# A nanobody against a Salmonella leucine-rich repeat protein

The starting design is a 120-residue nanobody (VHH) that sits against the C-terminal strands and loops of a leucine-rich repeat domain-containing protein from Salmonella enterica. All structures here are models, and each gain, loss or preservation of binding is computed, not measured.

Target: MFDLIKHLNENDIEHTVSDLGNITVTGNLDLRHVSGVDALPDNLTVVGALNLSYTSITNLPDNLTFSSLDLRDTSITNLPDNLTVGEVVFLSRSSTITIPDNFSGTTVFLDA

Starting nanobody: QVQLQESGGGSVQAGGSLRLSCVASGSISRIYQMDWYRQAPGKQRELVAGITRRGRTLYGDFVKGRFTISRDNAKNTVYLQMDSLKPEDTAVYYCAAVVTGSGRPLTPYWGHGTQVTVSS

This is the structural model for those sequences.
Amino acid sequence: MFDLIKHLNENDIEHTVSDLGNITVTGNLDLRHVSGVDALPDNLTVVGALNLSYTSITNLPDNLTFSSLDLRDTSITNLPDNLTVGEVVFLSRSSTITIPDNFSGTTVFLDA
Amino acid sequence: QVQLQESGGGSVQAGGSLRLSCVASGSISRIYQMDWYRQAPGKQRELVAGITRRGRTLYGDFVKGRFTISRDNAKNTVYLQMDSLKPEDTAVYYCAAVVTGSGRPLTPYWGHGTQVTVSS
């Protein structure tokens, strides 16, 4: 299981942890090409951009919050209906990801 | 910091044509892709067409050959030629630019939108 707190500490990424153990990353979180990113904790907030491209993640956590999310070249097949989206989700041009009816953000398709 | 200005919207009868323009200014050297999106009332914003710096194009499935995206690099302008317009094409059309940057997150920039209205 990927240890997000260890990663944040080792890379000097500013974050807070609530009394309930919920993690907020106060800026951007770039996990592109980081090995072993197979899951993220529930109730994660990333104030800025969350980059999960080229990771092994297969499911997004419950109640994920972000401004932008990059999912290019992941095995994610659907966006959950409990995301808090500030702006945008970036997808590969070839993506067949299922977008929930209540999705409030914008999907932007990129050439890889 | 990219600024986008759309023009060319308006009202047209079904079967008619319109040409939309989007002029990009500011830090334009890092623009990877310029797109047109649209949003009708009560609907999610959806891709209409996109064009990369190298000229590769992408179209939303509903376009079915009716629209053509093109660009003039000397003017930093992209165009959307819209032919065979239908009432269901009625929407606000937004220009978008996606900026790439080494070590920085992808950043979308949006224009203010231009209204297209197609009457039956």

Residues are numbered sequentially along each chain, without an antibody numbering scheme.

The binder's Q33 and Y37 hydrogen-bond to the backbone of the target's last strand, at F109 and T107, while framework Q44 bonds to the backbone of the preceding loop. CDR3 covers target A49, V88, F90 and L110, and CDR2 faces R93 and D111. Each candidate carries one edit to the binder and is compared with the reference, the best design so far.

## CDR1 and CDR2 at the end of the last strand

The first candidate is T57I, at a CDR2 threonine that only grazes target R93. Binding is predicted to be essentially unchanged, and the edit is not kept. Isoleucine makes the same marginal contact, and although binder Y37 shifts its hydrogen bond from T107 to F109, position 57 itself seems too peripheral to contribute much.

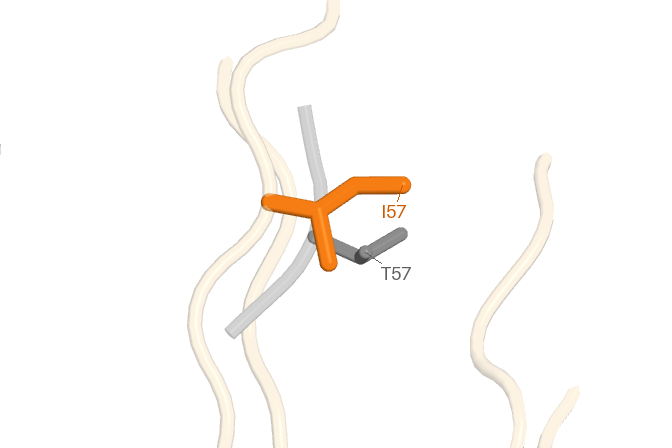
T57I, with no target residue near enough to draw; close-ups show the old side chain in gray, the new one in orange and target residues in blue. Here and below, any dashes link polar atoms that lie close in one sampled model; the text follows the consensus of the predictions, so the two can differ.

Q33M replaces the CDR1 glutamine that bonds to the backbone of target F109. Its computed effect on target engagement is a reduction, so Q33 stays. The variant cannot be placed reliably on the target. Methionine has a similar reach but no amide, which suggests that length alone is insufficient here.

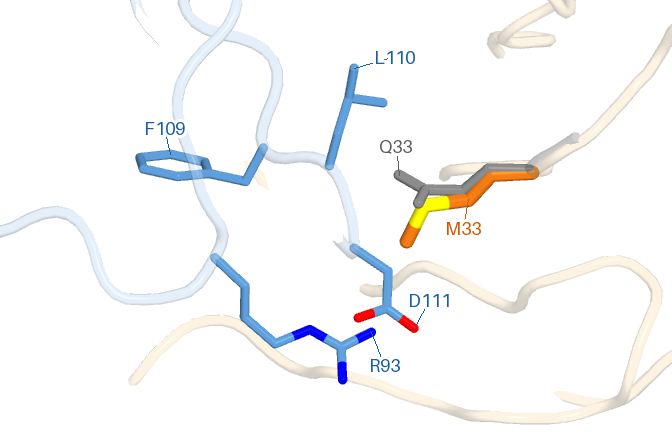
Q33M laid onto the reference pose, with target R93, F109, L110 and D111.

L58Q changes a CDR2 leucine that rests against target R93. This presumably leaves the binder on par with the reference, which is retained. Glutamine keeps the R93 contact and adds a hydrogen bond to the F109 backbone, while neighboring contacts rearrange. The added bond may only repay the cost of drawing an amide out of water.

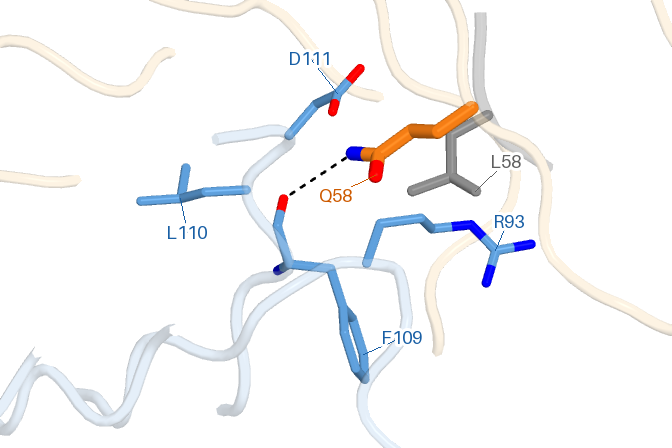
L58Q with target R93, F109, L110 and D111.

T52Y alters a CDR2 threonine that just reaches target D111. Predicted binding is improved, and this candidate becomes the reference. The tyrosine lies against R93, L110 and D111 and hydrogen-bonds to the F109 backbone. In this background, the gain plausibly comes from a ring that fills the space and a hydroxyl that finds a partner.

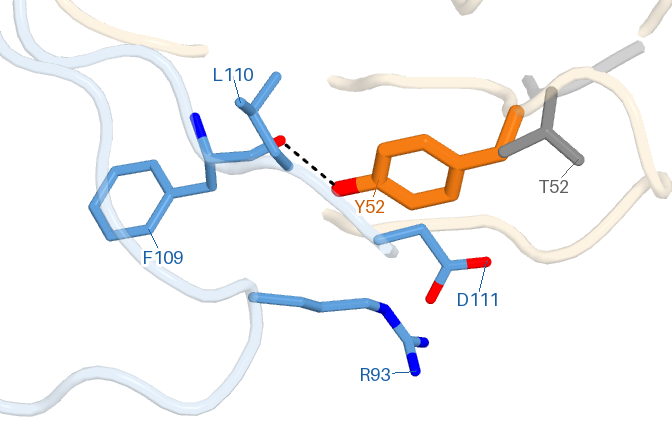
T52Y with target R93, F109, L110 and D111.

R56G removes a CDR2 arginine that leans on target R93 despite their like charges. Modelled engagement falls far below that of the reference, and R56 is retained. No dependable bound arrangement emerges. Any relief from repulsion is apparently outweighed by lost packing or a looser loop. The salt bridge that R56 makes with target D111 in the starting model may also matter.

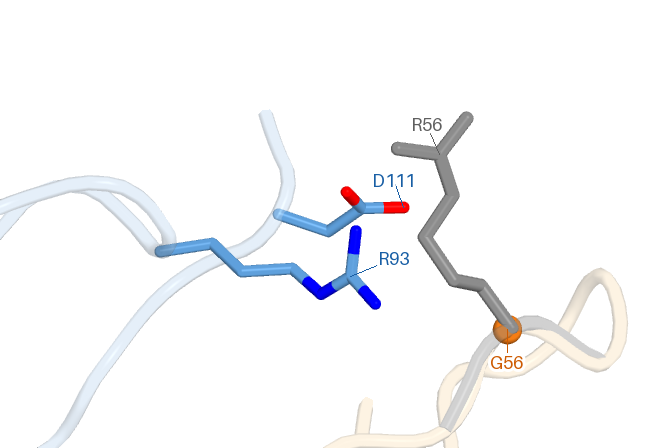
R56G laid onto the reference pose, with target R93 and D111.

## CDR3 on the face of the strands

P108L edits a CDR3 proline in contact with target V88. The result is expected to bind better than the reference and takes its place, now carrying T52Y/P108L. Leucine touches both V88 and V108 of the target, although binder Q44 and L58 give up some packing elsewhere. A moderately larger aliphatic group probably buries more of this nonpolar patch.

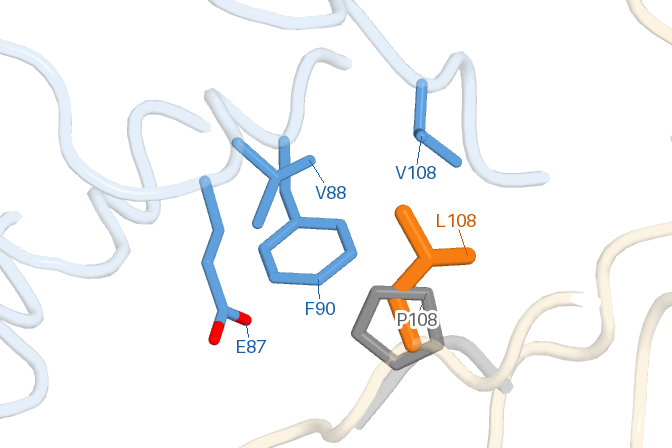
P108L with target E87, V88, F90 and V108.

P105T changes another CDR3 proline, which sits on target A49. Computed binding is about the same, so the proline remains. Threonine only brushes N28 and A49, while the binder's R104 gains a salt bridge to target D30 and comes up against the like-charged R32. These changes may roughly cancel.

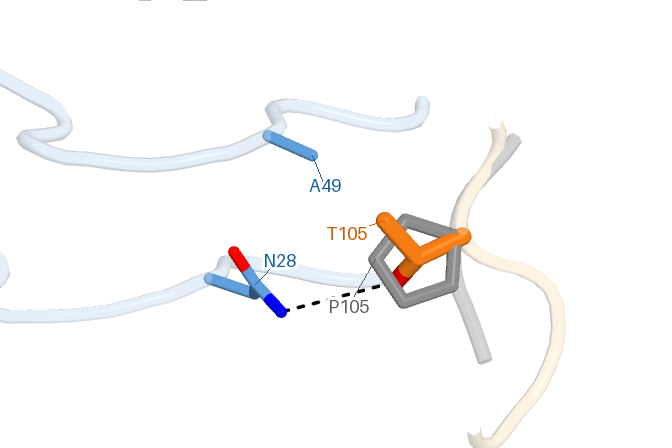
P105T with target N28 and A49.

## The last strand and its flanking side chains

Q33E alters the glutamine that, in the current reference, bonds to the target's F109 backbone and contacts L110. Predicted engagement is sharply reduced, and the edit is dropped. Glutamate makes only glancing contact with V108, F109 and L110, and the backbone bonds from binder Y37 to T107 and from Q44 to D101 also disappear. Glutamate has nearly the shape of glutamine but is charged and cannot ordinarily donate a hydrogen bond, so the neutral amide appears to be what counts.

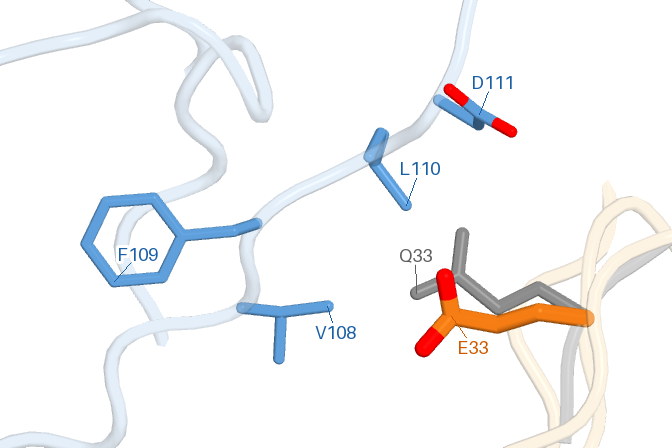
Q33E with target V108, F109, L110 and D111.

L108W replaces the leucine spanning target V88 and V108. This presumably makes the binder far inferior to the reference, which keeps L108. The modelling finds no convincing placement. Since leucine improves on proline, the likely explanation is a size limit: the patch has room for a branched chain but not a rigid indole.

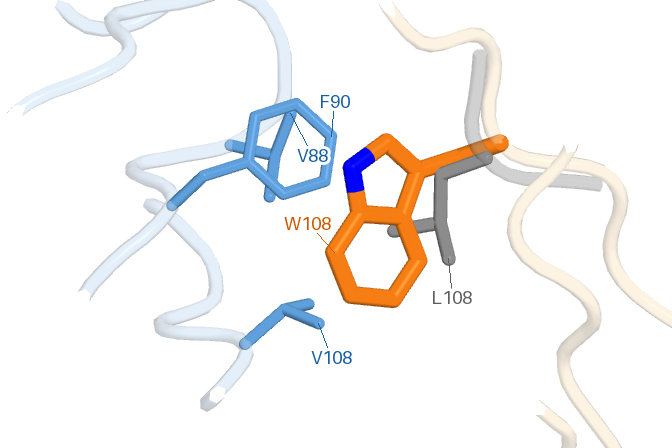
L108W laid onto the reference pose, with target V88, F90 and V108.

Y32K changes a CDR1 tyrosine that, in this reference, only skims target R72 and L110. The variant is predicted to bind better and becomes the reference, carrying Y32K/T52Y/P108L. Lysine settles against L110, perhaps because its flexible hydrocarbon stem fits more closely than the ring. Its charge lies near the positive R72, however, so the contacts explain the gain only in part.

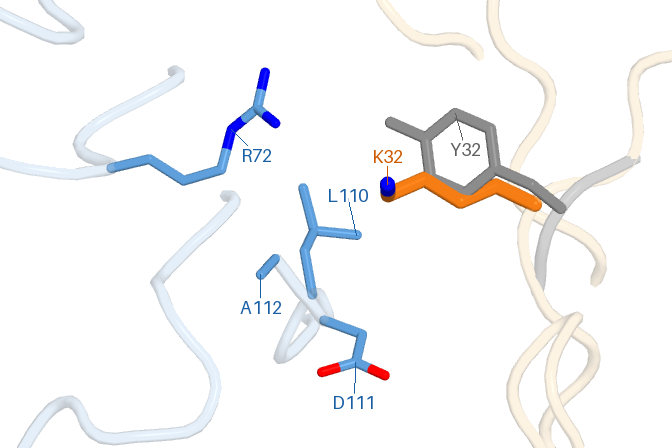
Y32K with target R72, L110, D111 and A112.

## The backbone edge between L110 and R93

Y52W replaces the tyrosine that contacts target R93, L110 and D111 and bonds to the F109 backbone. Computed engagement is reduced, and the reference stands. Tryptophan touches the same side chains but makes no such bond. Bulk that covers the backbone edge without satisfying it may be a liability.

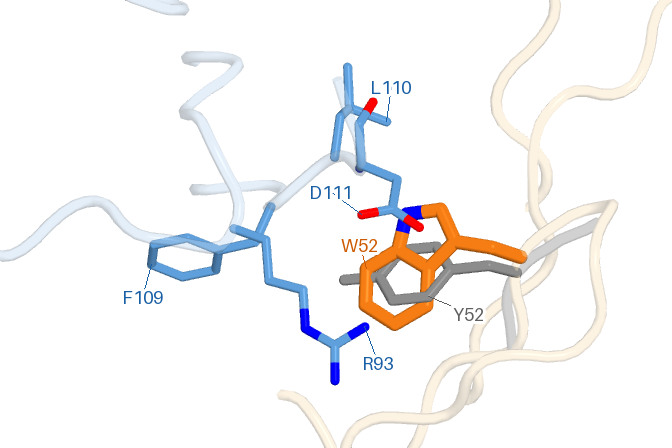
Y52W with target R93, F109, L110 and D111.

Y52K puts lysine in place of that same tyrosine. The expected binding is far weaker than that of the reference, and the edit is discarded. Lysine contacts D111 and forms a salt bridge with it, but the R93, L110 and F109 interactions are gone. The ion pair probably cannot pay for placing another positive charge near target R93 and binder R56.

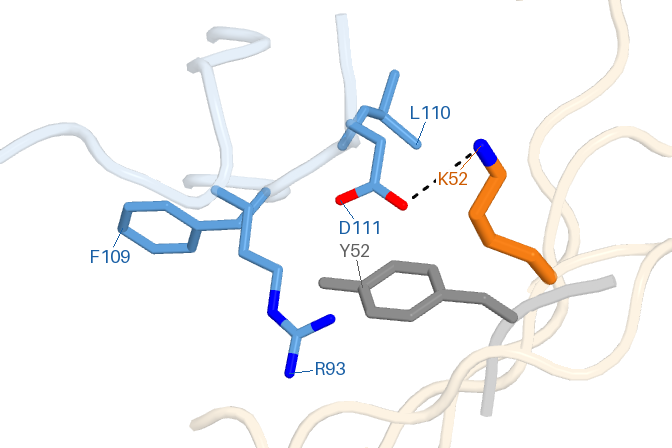
Y52K with target R93, F109, L110 and D111.

Y52R exchanges the tyrosine for arginine. Predicted binding is impaired, so Y52 stays. Like lysine, arginine trades the ring's broad contact for packing and a salt bridge at D111 alone. The same charge penalty plausibly applies, though the contacts do not show why it costs less here.

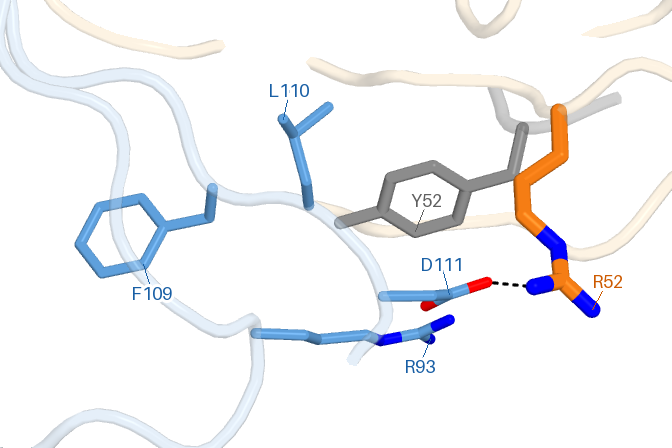
Y52R with target R93, F109, L110 and D111.

Y52T restores the starting threonine, now alongside K32 and L108. Modelled engagement is comparable to that of the reference, which is kept. Threonine hardly reaches D111, and binder Q44 loses its bond to D101, so the contacts do not account for the tie. The advantage of tyrosine may depend on the background, and its hydrogen bond seems dispensable when the replacement is small and neutral.

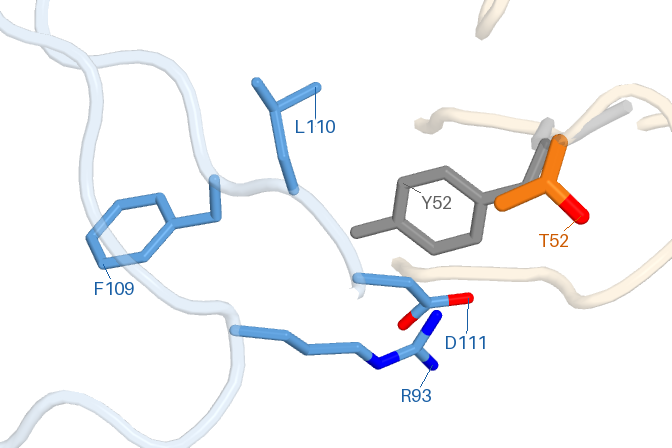
Y52T with target R93, F109, L110 and D111.

Q33F places an aromatic ring where glutamine bonds to the target's F109 backbone. This presumably leaves the binder far behind the reference, and Q33 is retained. No trustworthy complex is obtained. Like methionine and glutamate, phenylalanine lacks the amide, and its ring may also crowd the strand.

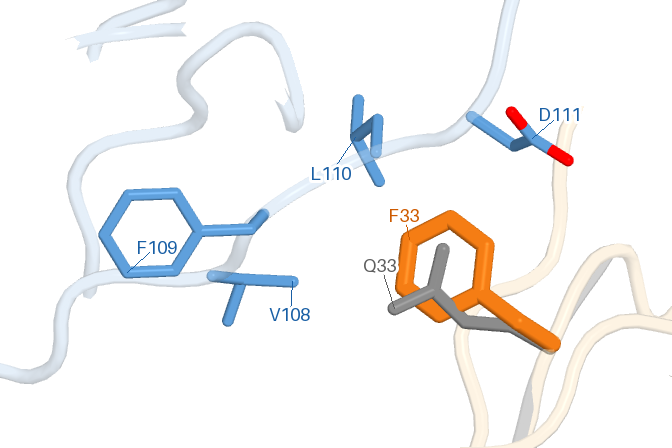
Q33F laid onto the reference pose, with target V108, F109, L110 and D111.

Y52L substitutes leucine for the tyrosine lying across target R93, L110 and D111. Binding is predicted to be impaired, and the edit is not adopted. Leucine keeps contact with R93 and D111 but loses L110 and the F109 bond, and binder Q44 releases D101. Threonine forgoes these too without penalty, so the more likely cause is a purely nonpolar group sitting between charged residues.

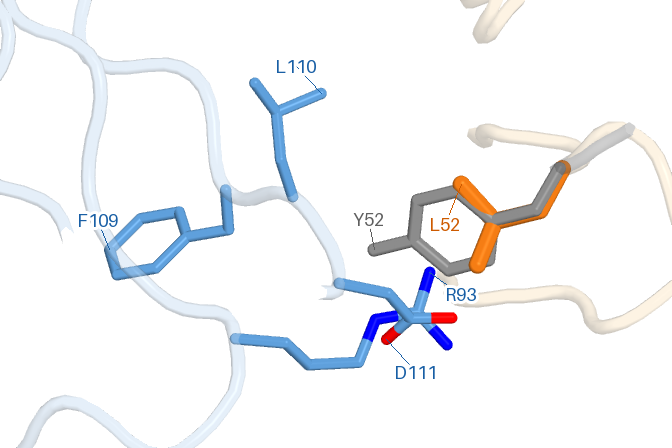
Y52L with target R93, F109, L110 and D111.

## The interface as a whole

The best design carries Y32K/T52Y/P108L. It is predicted to bind far better than the starting nanobody, with moderate confidence in the modelled interface.

Final nanobody: QVQLQESGGGSVQAGGSLRLSCVASGSISRIKQMDWYRQAPGKQRELVAGIYRRGRTLYGDFVKGRFTISRDNAKNTVYLQMDSLKPEDTAVYYCAAVVTGSGRPLTLYWGHGTQVTVSS

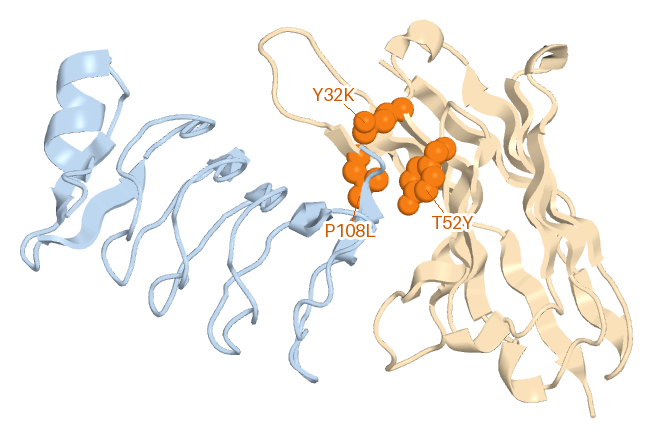
The final complex, with the target in pale blue, the binder in pale orange and the side chains changed from the start as orange spheres.

The predictions favor a binder that hydrogen-bonds to the target's exposed backbone and covers the adjoining nonpolar face. Binder Q33 supplies a neutral amide for F109, where methionine, glutamate and phenylalanine all fare worse. Y37, Q44 and W110 hold the stretch from target D101 to T107, while V98 and L106 cover F90 and L110, although none of these binder positions is tested by an edit.

Over target V88 and V108, the models prefer a medium aliphatic side chain at binder position 108. Beside R93 and D111, they favor keeping R56 and using tyrosine at 52, where threonine does about as well in the final background. Lysine is preferred to tyrosine at 32, and positions 57, 58 and 105 tolerate the single alternative tried at each.

The predictions argue against losing the amide at 33, glycine at 56, tryptophan at 108, and tryptophan, leucine or a positive charge at 52, even when that charge gains a salt bridge.